# Reading substitutions in a minibinder against a bacterial cupin

The target is a bacterial cupin type-2 domain-containing protein. Its site combines a pocket lined partly by strands with a neighbouring helical stretch and several loops.

Target sequence: MTNEAWVMREKDAEVIERPALRLLADGEHTGGLLGANRLSLRPGEPGTKPHYHRKSAEAFYVLDGALRMLVGAETITVERGGYVVIPSGVRHAFAAPPEIAADVLITLAPGVDRFGYFRVLPEILRGNVAPEEVERLHERYDVHFVDAPEWDSPQPAP

The starting binder has 78 residues, forming three helices and a tail loop: SKTEKEKEQEKVTKELVDKIRPVLKEGADKGYSEEKIQKKVFEAAKEIAKKYENNPYVSAKEQYEKAAKLFNLYPGGL

Structure prediction before any mutation:
């Protein structure tokens, strides 16, 4: 089924407009071995709130600009050419720094059904999906949000 | 079957959700920071709490807690 090389030229990749994603490879394309997507963030644009994945490690390679990240309990900034691997179960978050864009290759190992999540994500972000369905989608797509007081953007104000 | 308290709480929760979802849409469309979205989400909770301030089944504390949970449920990004 999936023992052939998967070749994706960027001009052929499916584009999600917001967040700005180019969909490169999903688990089904690689026999469950890898998934990969390119993410572009405007300066100061949020990437994601603190979360973890149960099934996959997630790797970030900064193609241009810089990426501000929470990794476990530490906040770091990773510049162009930097590489970070987040093991499964480890909480992480990221955003573009306030004055610089981020352009990032994001890889999952093993690969899962991640394209399905990205296709619905714009509607989730816009609040167009009811809360109970958001909960089901996050469980289905293995995205588990957690509190992280160390991450200075997402703290709710009672 | 549900109690009168449960029915009233579900109604108010739906109103809160309906008030918060347009805030999320506006934030996504206009690229608002998470802090700005969070502030607007909590203003929605404040409005609901004031609307139901004389309702014995509805507390302001609960509306702020629900708003915080709703804000955290939506990913704000990837």
């Amino acid at each position: 089924m999936t023992n052939e090389a998967w070749v994706m030229r960027e001009k052929d990749a499916e584009v999600i407009e917001r967040p700005a994603l180019r969909l490169l490879a999903d688990g089904e394309h690689t026999g469950g071995l890898l998934g990969a997507n390119r993410l572009s963030l405007r300066p100061g644009e949020p990437g994601t709130k603190p979360h973890y994945h149960r099934k996959s490690a997630e790797a970030f390679y900064v193609l241009d600009g810089a990426l501000r990240m929470l990794v476990g309990a530490e906040t770091i900034t990773v510049e162009r050419g930097g590489y970070v691997v987040i093991p499964s179960g480890v909480r992480h978050a990221f955003a573009a720094p306030p004055e610089i864009a981020a352009d990032v290759l994001i890889t999952l190992a093993p690969g899962v059904d991640r394209f399905g999540y990205f296709r619905v994500l714009p509607e989730i972000l816009r609040g167009n999906v009811a809360p109970e369905e958001v909960e089901r989608l996050h469980e289905r797509y293995d995205v588990h949000f957690v509190d992280a007081p160390e991450w200075d953007s997402p703290q709710p104000a009672p | 079957s549900k109690t009168e308290k449960e029915k009233e709480q579900e109604k108010v929760t739906k109103e809160l959700v309906d008030k918060i979802r347009p805030v999320l849409k506006e934030g996504a469309d206009k690229g608002y920071s998470e802090e700005k979205i969070q502030k607007k989400v909590f203003e929605a909770a404040k409005e609901i709490a004031k609307k139901y301030e004389n309702n014995p089944y509805v507390s302001a504390k609960e509306q702020y807690e629900k708003a915080a949970k709703l804000f955290n449920l939506y990913p704000g990004g990837l």

All structures and binding effects here come from computation, not experiment. Each trial makes substitutions in the binder and compares the result with the reference, the best design up to that point.

## Trial 1: p.Phe71Leu

Q: How does p.Phe71Leu, in helix 3, fare?

A: It is predicted to be damaging. Phe71 lies against target Lys49 and makes a backbone hydrogen bond with it, whereas the leucine variant cannot be placed reliably. A flat ring may support the lysine's long chain better than a branched group does.

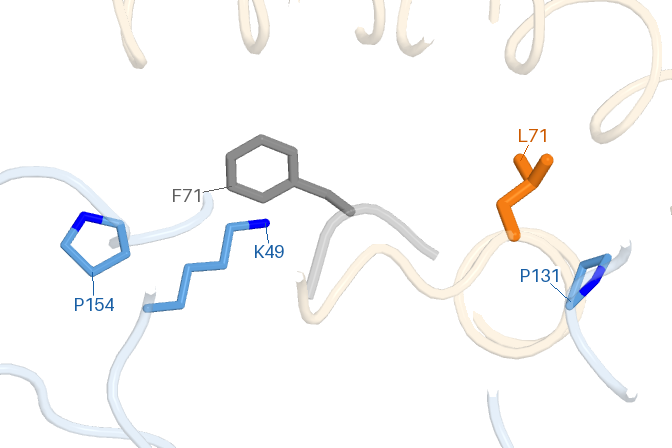
p.Phe71Leu laid onto the earlier pose near target Lys49, with the old side chain gray, the new orange and target residues blue. Throughout, dashed lines are the polar contacts of just the one model drawn; only those that persist from model to model count as bonds in the text.

## Trial 2: p.Asp29Tyr, p.Glu34Ser, p.Pro75Glu

Q: What follows from combining p.Asp29Tyr, p.Glu34Ser and p.Pro75Glu?

A: A predicted loss, with no dependable pose. In the reference, Asp29 forms a salt bridge with target Arg126, Glu34 touches target Lys49, and Pro75 nestles against target Ile124, Leu125 and Phe145. A charge on that greasy patch could be costly, but the substitutions cannot be judged separately.

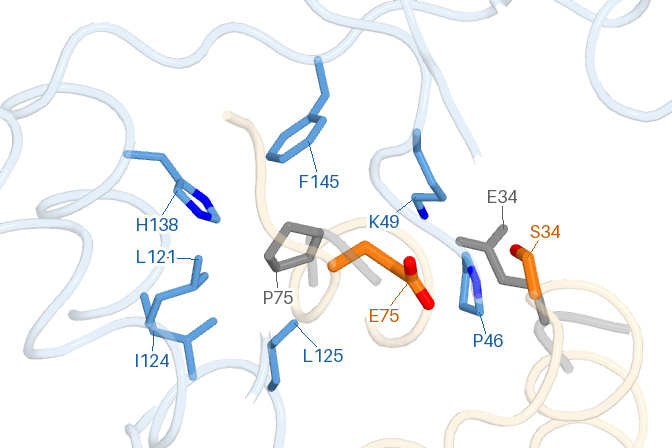
p.Pro75Glu and p.Glu34Ser with target Lys49, Ile124, Leu125 and Phe145.

## Trial 3: p.Leu78Ala

Q: What does p.Leu78Ala do at the binder's last residue?

A: It is predicted to be tolerated, with little change. Leu78 fills the target pocket of Leu21, Leu39, Phe94, Phe118 and Leu121, while alanine only grazes target Pro46 and Leu125. New contacts, from binder Arg21 to target Ala130 and binder Pro75 to target Leu121, may compensate. The reference keeps leucine.

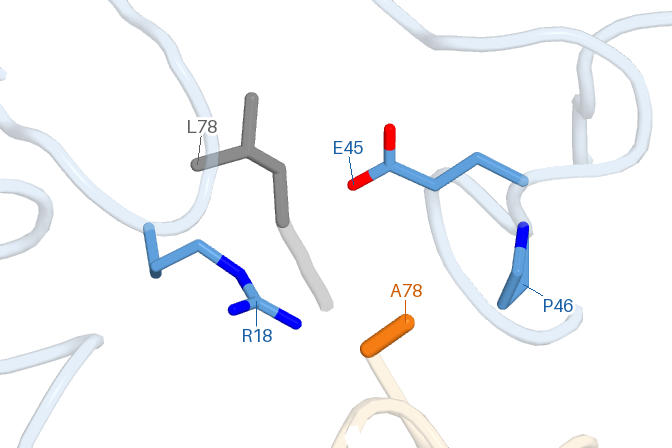
p.Leu78Ala, with the old binder laid onto the new pose, near target Arg18, Glu45 and Pro46.

## Trial 4: p.Lys25Asp

Q: What happens when p.Lys25Asp reverses a charge in helix 1?

A: The variant comes out behind in the prediction. Lys25 rests against target Arg126, despite their like charges, and their backbones share a hydrogen bond. Aspartate looks complementary, yet its placement is uncertain. Being short and a poor helix former, it may disturb that backbone fit.

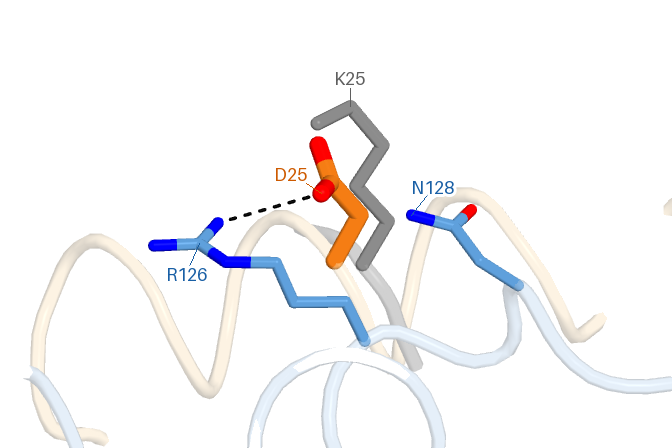
p.Lys25Asp beside target Arg126 and Asn128.

## Trial 5: p.Leu24Gln

Q: What is the effect of p.Leu24Gln, in helix 1?

A: The prediction is a loss. Leu24 covers target Gly127, and with glutamine no trustworthy pose emerges. Glycine leaves its backbone exposed to close packing, which probably suits a nonpolar neighbour better than an amide.

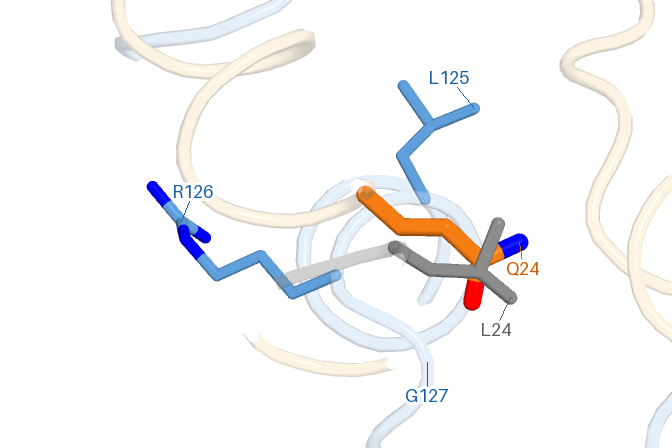
p.Leu24Gln near target Leu125, Arg126 and Gly127.

## Trial 6: p.Leu73Trp

Q: How does p.Leu73Trp, in helix 3, compare?

A: It is predicted to be damaging. Leu73 fits against target Pro131, Val134 and Glu135, but the tryptophan variant has no convincing placement. The larger ring system may crowd this helical surface.

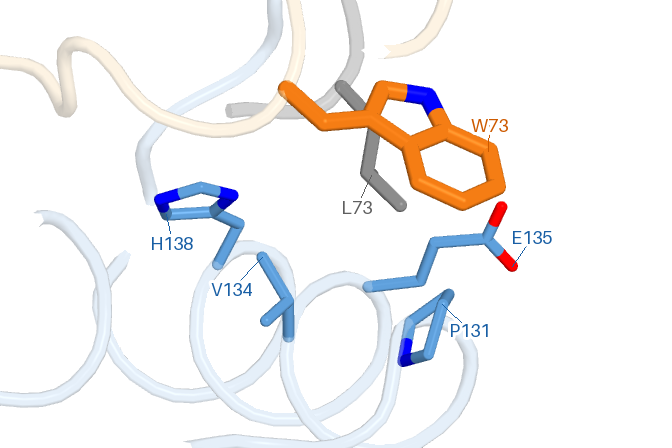
p.Leu73Trp with target Pro131, Val134, Glu135 and His138.

## Trial 7: p.Gln38Lys, p.Asn54Lys

Q: What comes of p.Gln38Lys in helix 2 with p.Asn54Lys in a loop?

A: The pair is predicted to be advantageous and enters the reference. Gln38 only brushes target Ser153 to Gln155, Asn54 has no lasting contact, and neither lysine holds the target. Binder Leu78 gains target Thr48, while binder Phe42 loses target Pro156. These shifts do not clearly explain the gain.

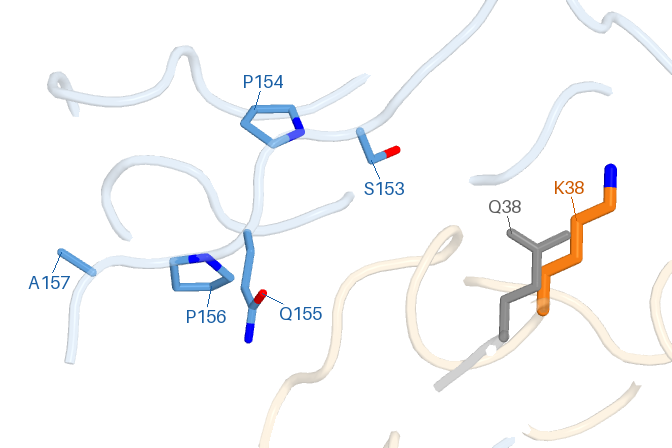
p.Gln38Lys near the target stretch from Ser153 to Ala157.

## Trial 8: p.Leu24Glu, p.Glu35Gln, p.Lys69Glu

Q: Where do p.Leu24Glu, p.Glu35Gln and p.Lys69Glu leave the design?

A: Far behind in the prediction, without a reliable pose. In the reference, Leu24 covers target Gly127, Glu35 makes no persistent contact, and Lys69 skims target Glu135. A polar residue at 24 echoes trial 5, and Glu69 might repel the target's glutamate, but neither effect is isolated.

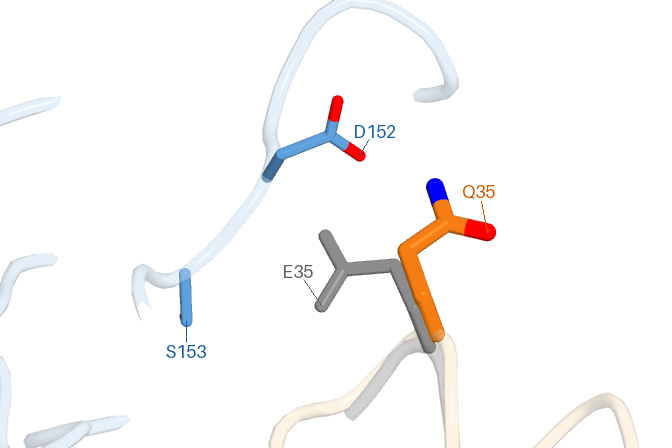
p.Glu35Gln, laid onto the earlier pose, near target Asp152 and Ser153.

## Trial 9: p.Pro22Lys, p.Asp29Glu, p.Ala44Val

Q: What do p.Pro22Lys, p.Asp29Glu and p.Ala44Val do together?

A: They bring a large predicted gain, and all are carried forward. None of the new residues keeps hold of the target. Asp29's salt bridge to target Arg126 disappears, as does binder Pro75's contact with target His138, so the contacts offer no explanation. Removing a proline may steady helix 1, though no single substitution can be credited.

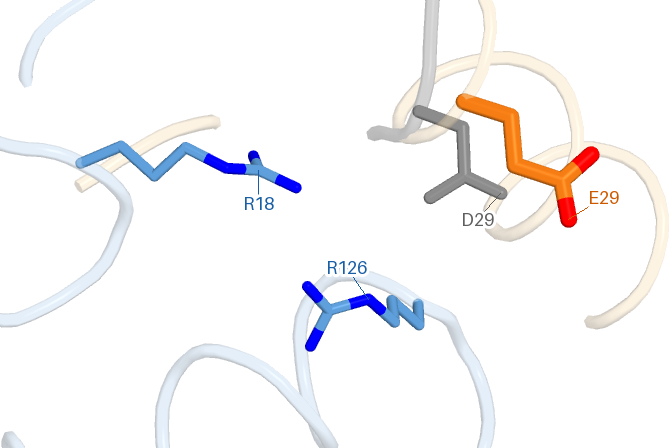
p.Asp29Glu with target Arg18 and Arg126.

## Trial 10: p.Arg21Lys, p.Tyr74Phe

Q: How does the conservative pair p.Arg21Lys and p.Tyr74Phe fare?

A: It is predicted to be severely damaging, leaving the pose unresolved. Arg21 hydrogen-bonds to the backbone of target Gly127 and Asn128, and Tyr74 to that of target Val129. Lysine lacks arginine's branched set of donors and phenylalanine lacks the hydroxyl, so either change, or both, could be responsible.

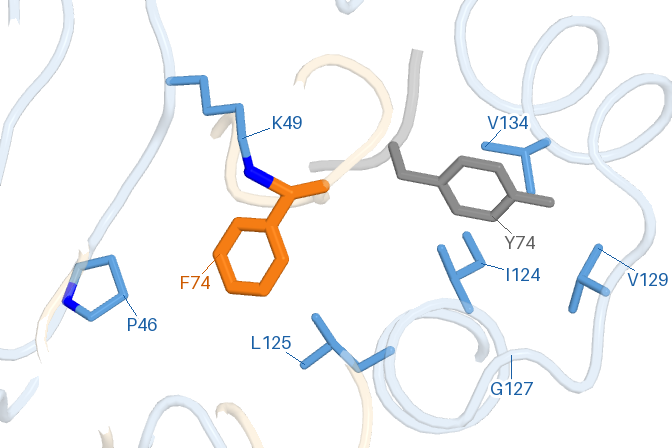
p.Tyr74Phe among target Lys49, Ile124, Val129 and Val134.

## Trial 11: p.Pro75Met

Q: What does p.Pro75Met do in the tail loop?

A: It comes out ahead in the prediction and joins the reference. Proline touches target Leu121, Ile124, Leu125 and Phe145, whereas methionine keeps only Leu125. However, binder Gly76 gains a backbone hydrogen bond to target Lys49, replacing those from binder Phe71 and Tyr74, and binder Gly77 gains one to target Tyr117. Binder Tyr74 also meets target Gly127, while binder Arg21 releases target Asn128. Freed of proline's ring, the tail may settle more comfortably.

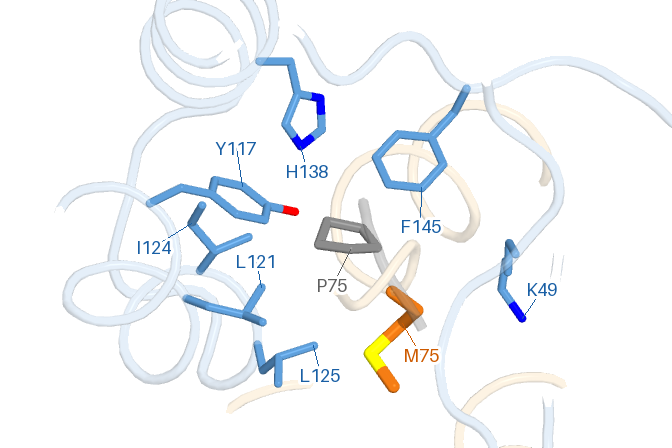
p.Pro75Met with target Lys49, Tyr117, Leu121, Ile124 and Leu125.

## Trial 12: p.Met75Leu

Q: And p.Met75Leu, at the same position?

A: It is predicted to be tolerated, scarcely changing the result, and methionine stays. Both side chains lean on target Leu125, which suggests that either nonpolar shape serves.

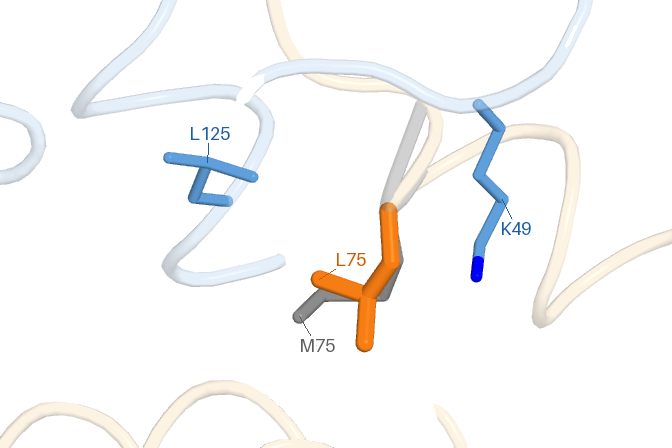
p.Met75Leu beside target Lys49 and Leu125.

## Trial 13: p.Phe42Asn

Q: What is the outcome of p.Phe42Asn, in helix 2?

A: The prediction is about level, so the reference stands. By now Phe42 only grazes target Gln155, and asparagine makes no lasting contact. There seems to be little here to lose.

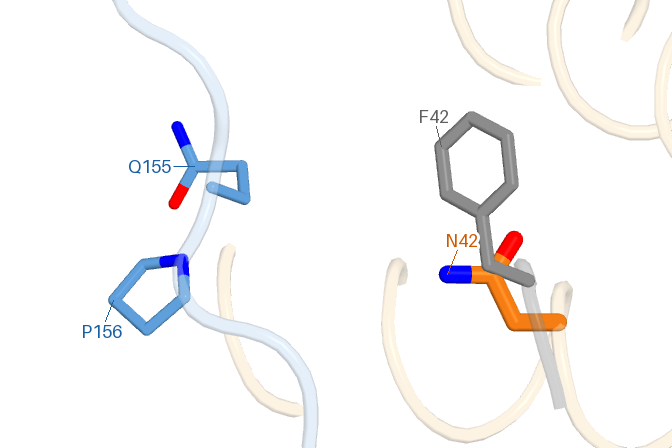
p.Phe42Asn near target Gln155 and Pro156.

## Trial 14: p.Tyr74Asn

Q: How does p.Tyr74Asn, in helix 3, turn out?

A: It gives a large predicted loss. Tyr74 sits among target Ile124, Gly127, Val129, Pro131 and Val134, hydrogen-bonding to the Val129 backbone. Asparagine bonds to the backbone of target Ile124 instead but gives up the packing. A small polar group apparently cannot replace the ring and its reach.

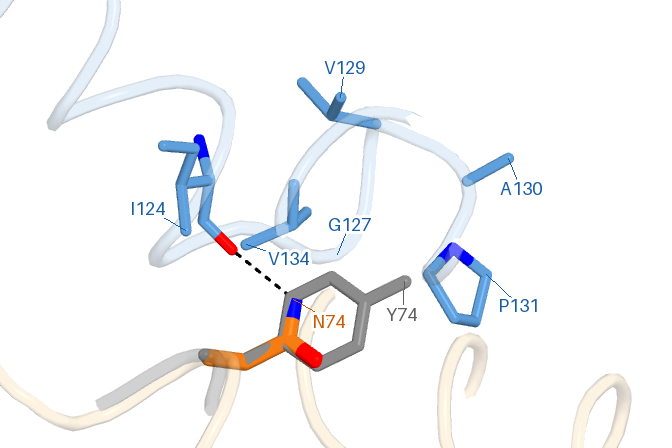
p.Tyr74Asn among target Ile124, Gly127, Val129, Pro131 and Val134.

## Trial 15: p.Arg21Phe

Q: What results from p.Arg21Phe, in helix 1?

A: The design falls far behind in the prediction. Phenylalanine touches target Gly127 but cannot supply arginine's hydrogen bond to its backbone. Binder Val17 also loses target Pro131, and binder Lys25 loses its backbone bond with target Arg126. Arginine therefore seems to anchor this stretch of helix.

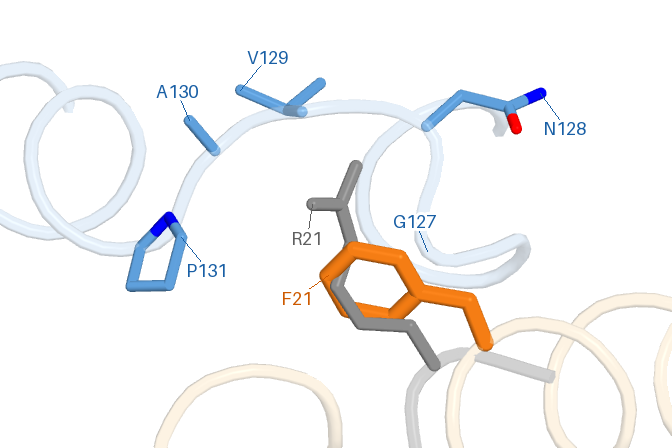
p.Arg21Phe beside the target stretch from Gly127 to Pro131.

## Trial 16: p.Phe42Trp, p.Tyr64Gly, p.Leu78Ile

Q: What is the combined effect of p.Phe42Trp, p.Tyr64Gly and p.Leu78Ile?

A: The set is predicted to be tolerated, with no clear gain, and is not kept. Position 42 loses its faint touch on target Gln155, and position 64 its contact with target Pro158. Ile78 preserves leucine's pocket contacts and backbone bonds to target Gly47 and Arg114, and adds target Phe94. The pocket appears to accept either isomer.

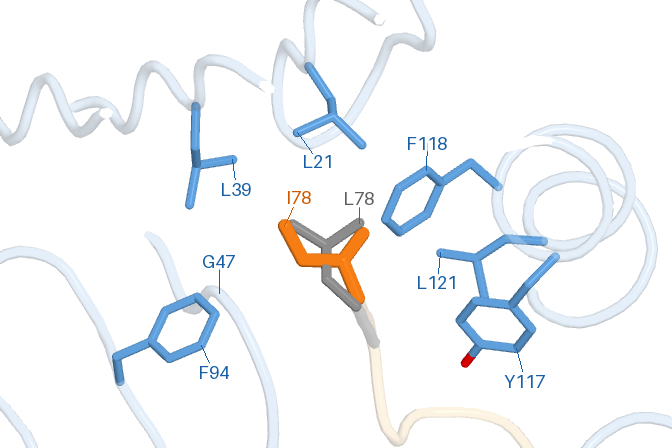
p.Leu78Ile among target Leu21, Leu39, Phe94, Phe118 and Leu121.

## The resulting design

The best design overall is the one from trial 11, carrying p.Pro22Lys, p.Asp29Glu, p.Gln38Lys, p.Ala44Val, p.Asn54Lys and p.Pro75Met. It is predicted to be far ahead of the start, with a confidently modelled interface.

Final sequence: SKTEKEKEQEKVTKELVDKIRKVLKEGAEKGYSEEKIKKKVFEVAKEIAKKYEKNPYVSAKEQYEKAAKLFNLYMGGL

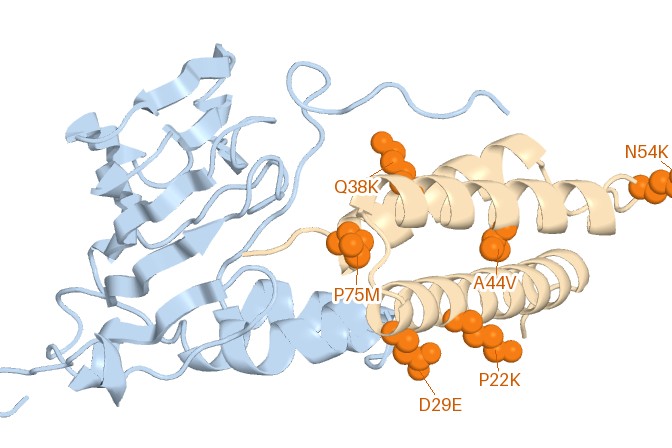
The whole final complex, with the target pale blue, the binder pale orange and side chains that differ from the start as orange spheres.

## What this target wants

The predictions favor a close fit around target residues 124 to 135. On the binder, that means arginine at 21 to hydrogen-bond with the target backbone, and tyrosine at 74 to combine ring packing with another such bond. Leucine is preferred to glutamine at 24 and to tryptophan at 73, lysine to aspartate at 25, and phenylalanine to leucine at 71, beside target Lys49.

In the tail, they favor methionine or leucine at 75, with the Gly76 and Gly77 backbone bonding to the target in the final model. Leucine or isoleucine at 78 fills the pocket, although alanine is tolerated. Binder position 42 is permissive, and the salt bridge from 29 appears dispensable.

The changes to avoid, on these predictions, are polar residues at 24, extra bulk at 73, loss of the ring at 71 or 74, loss of arginine at 21, and a charge reversal at 25 based on a neighbour's charge alone.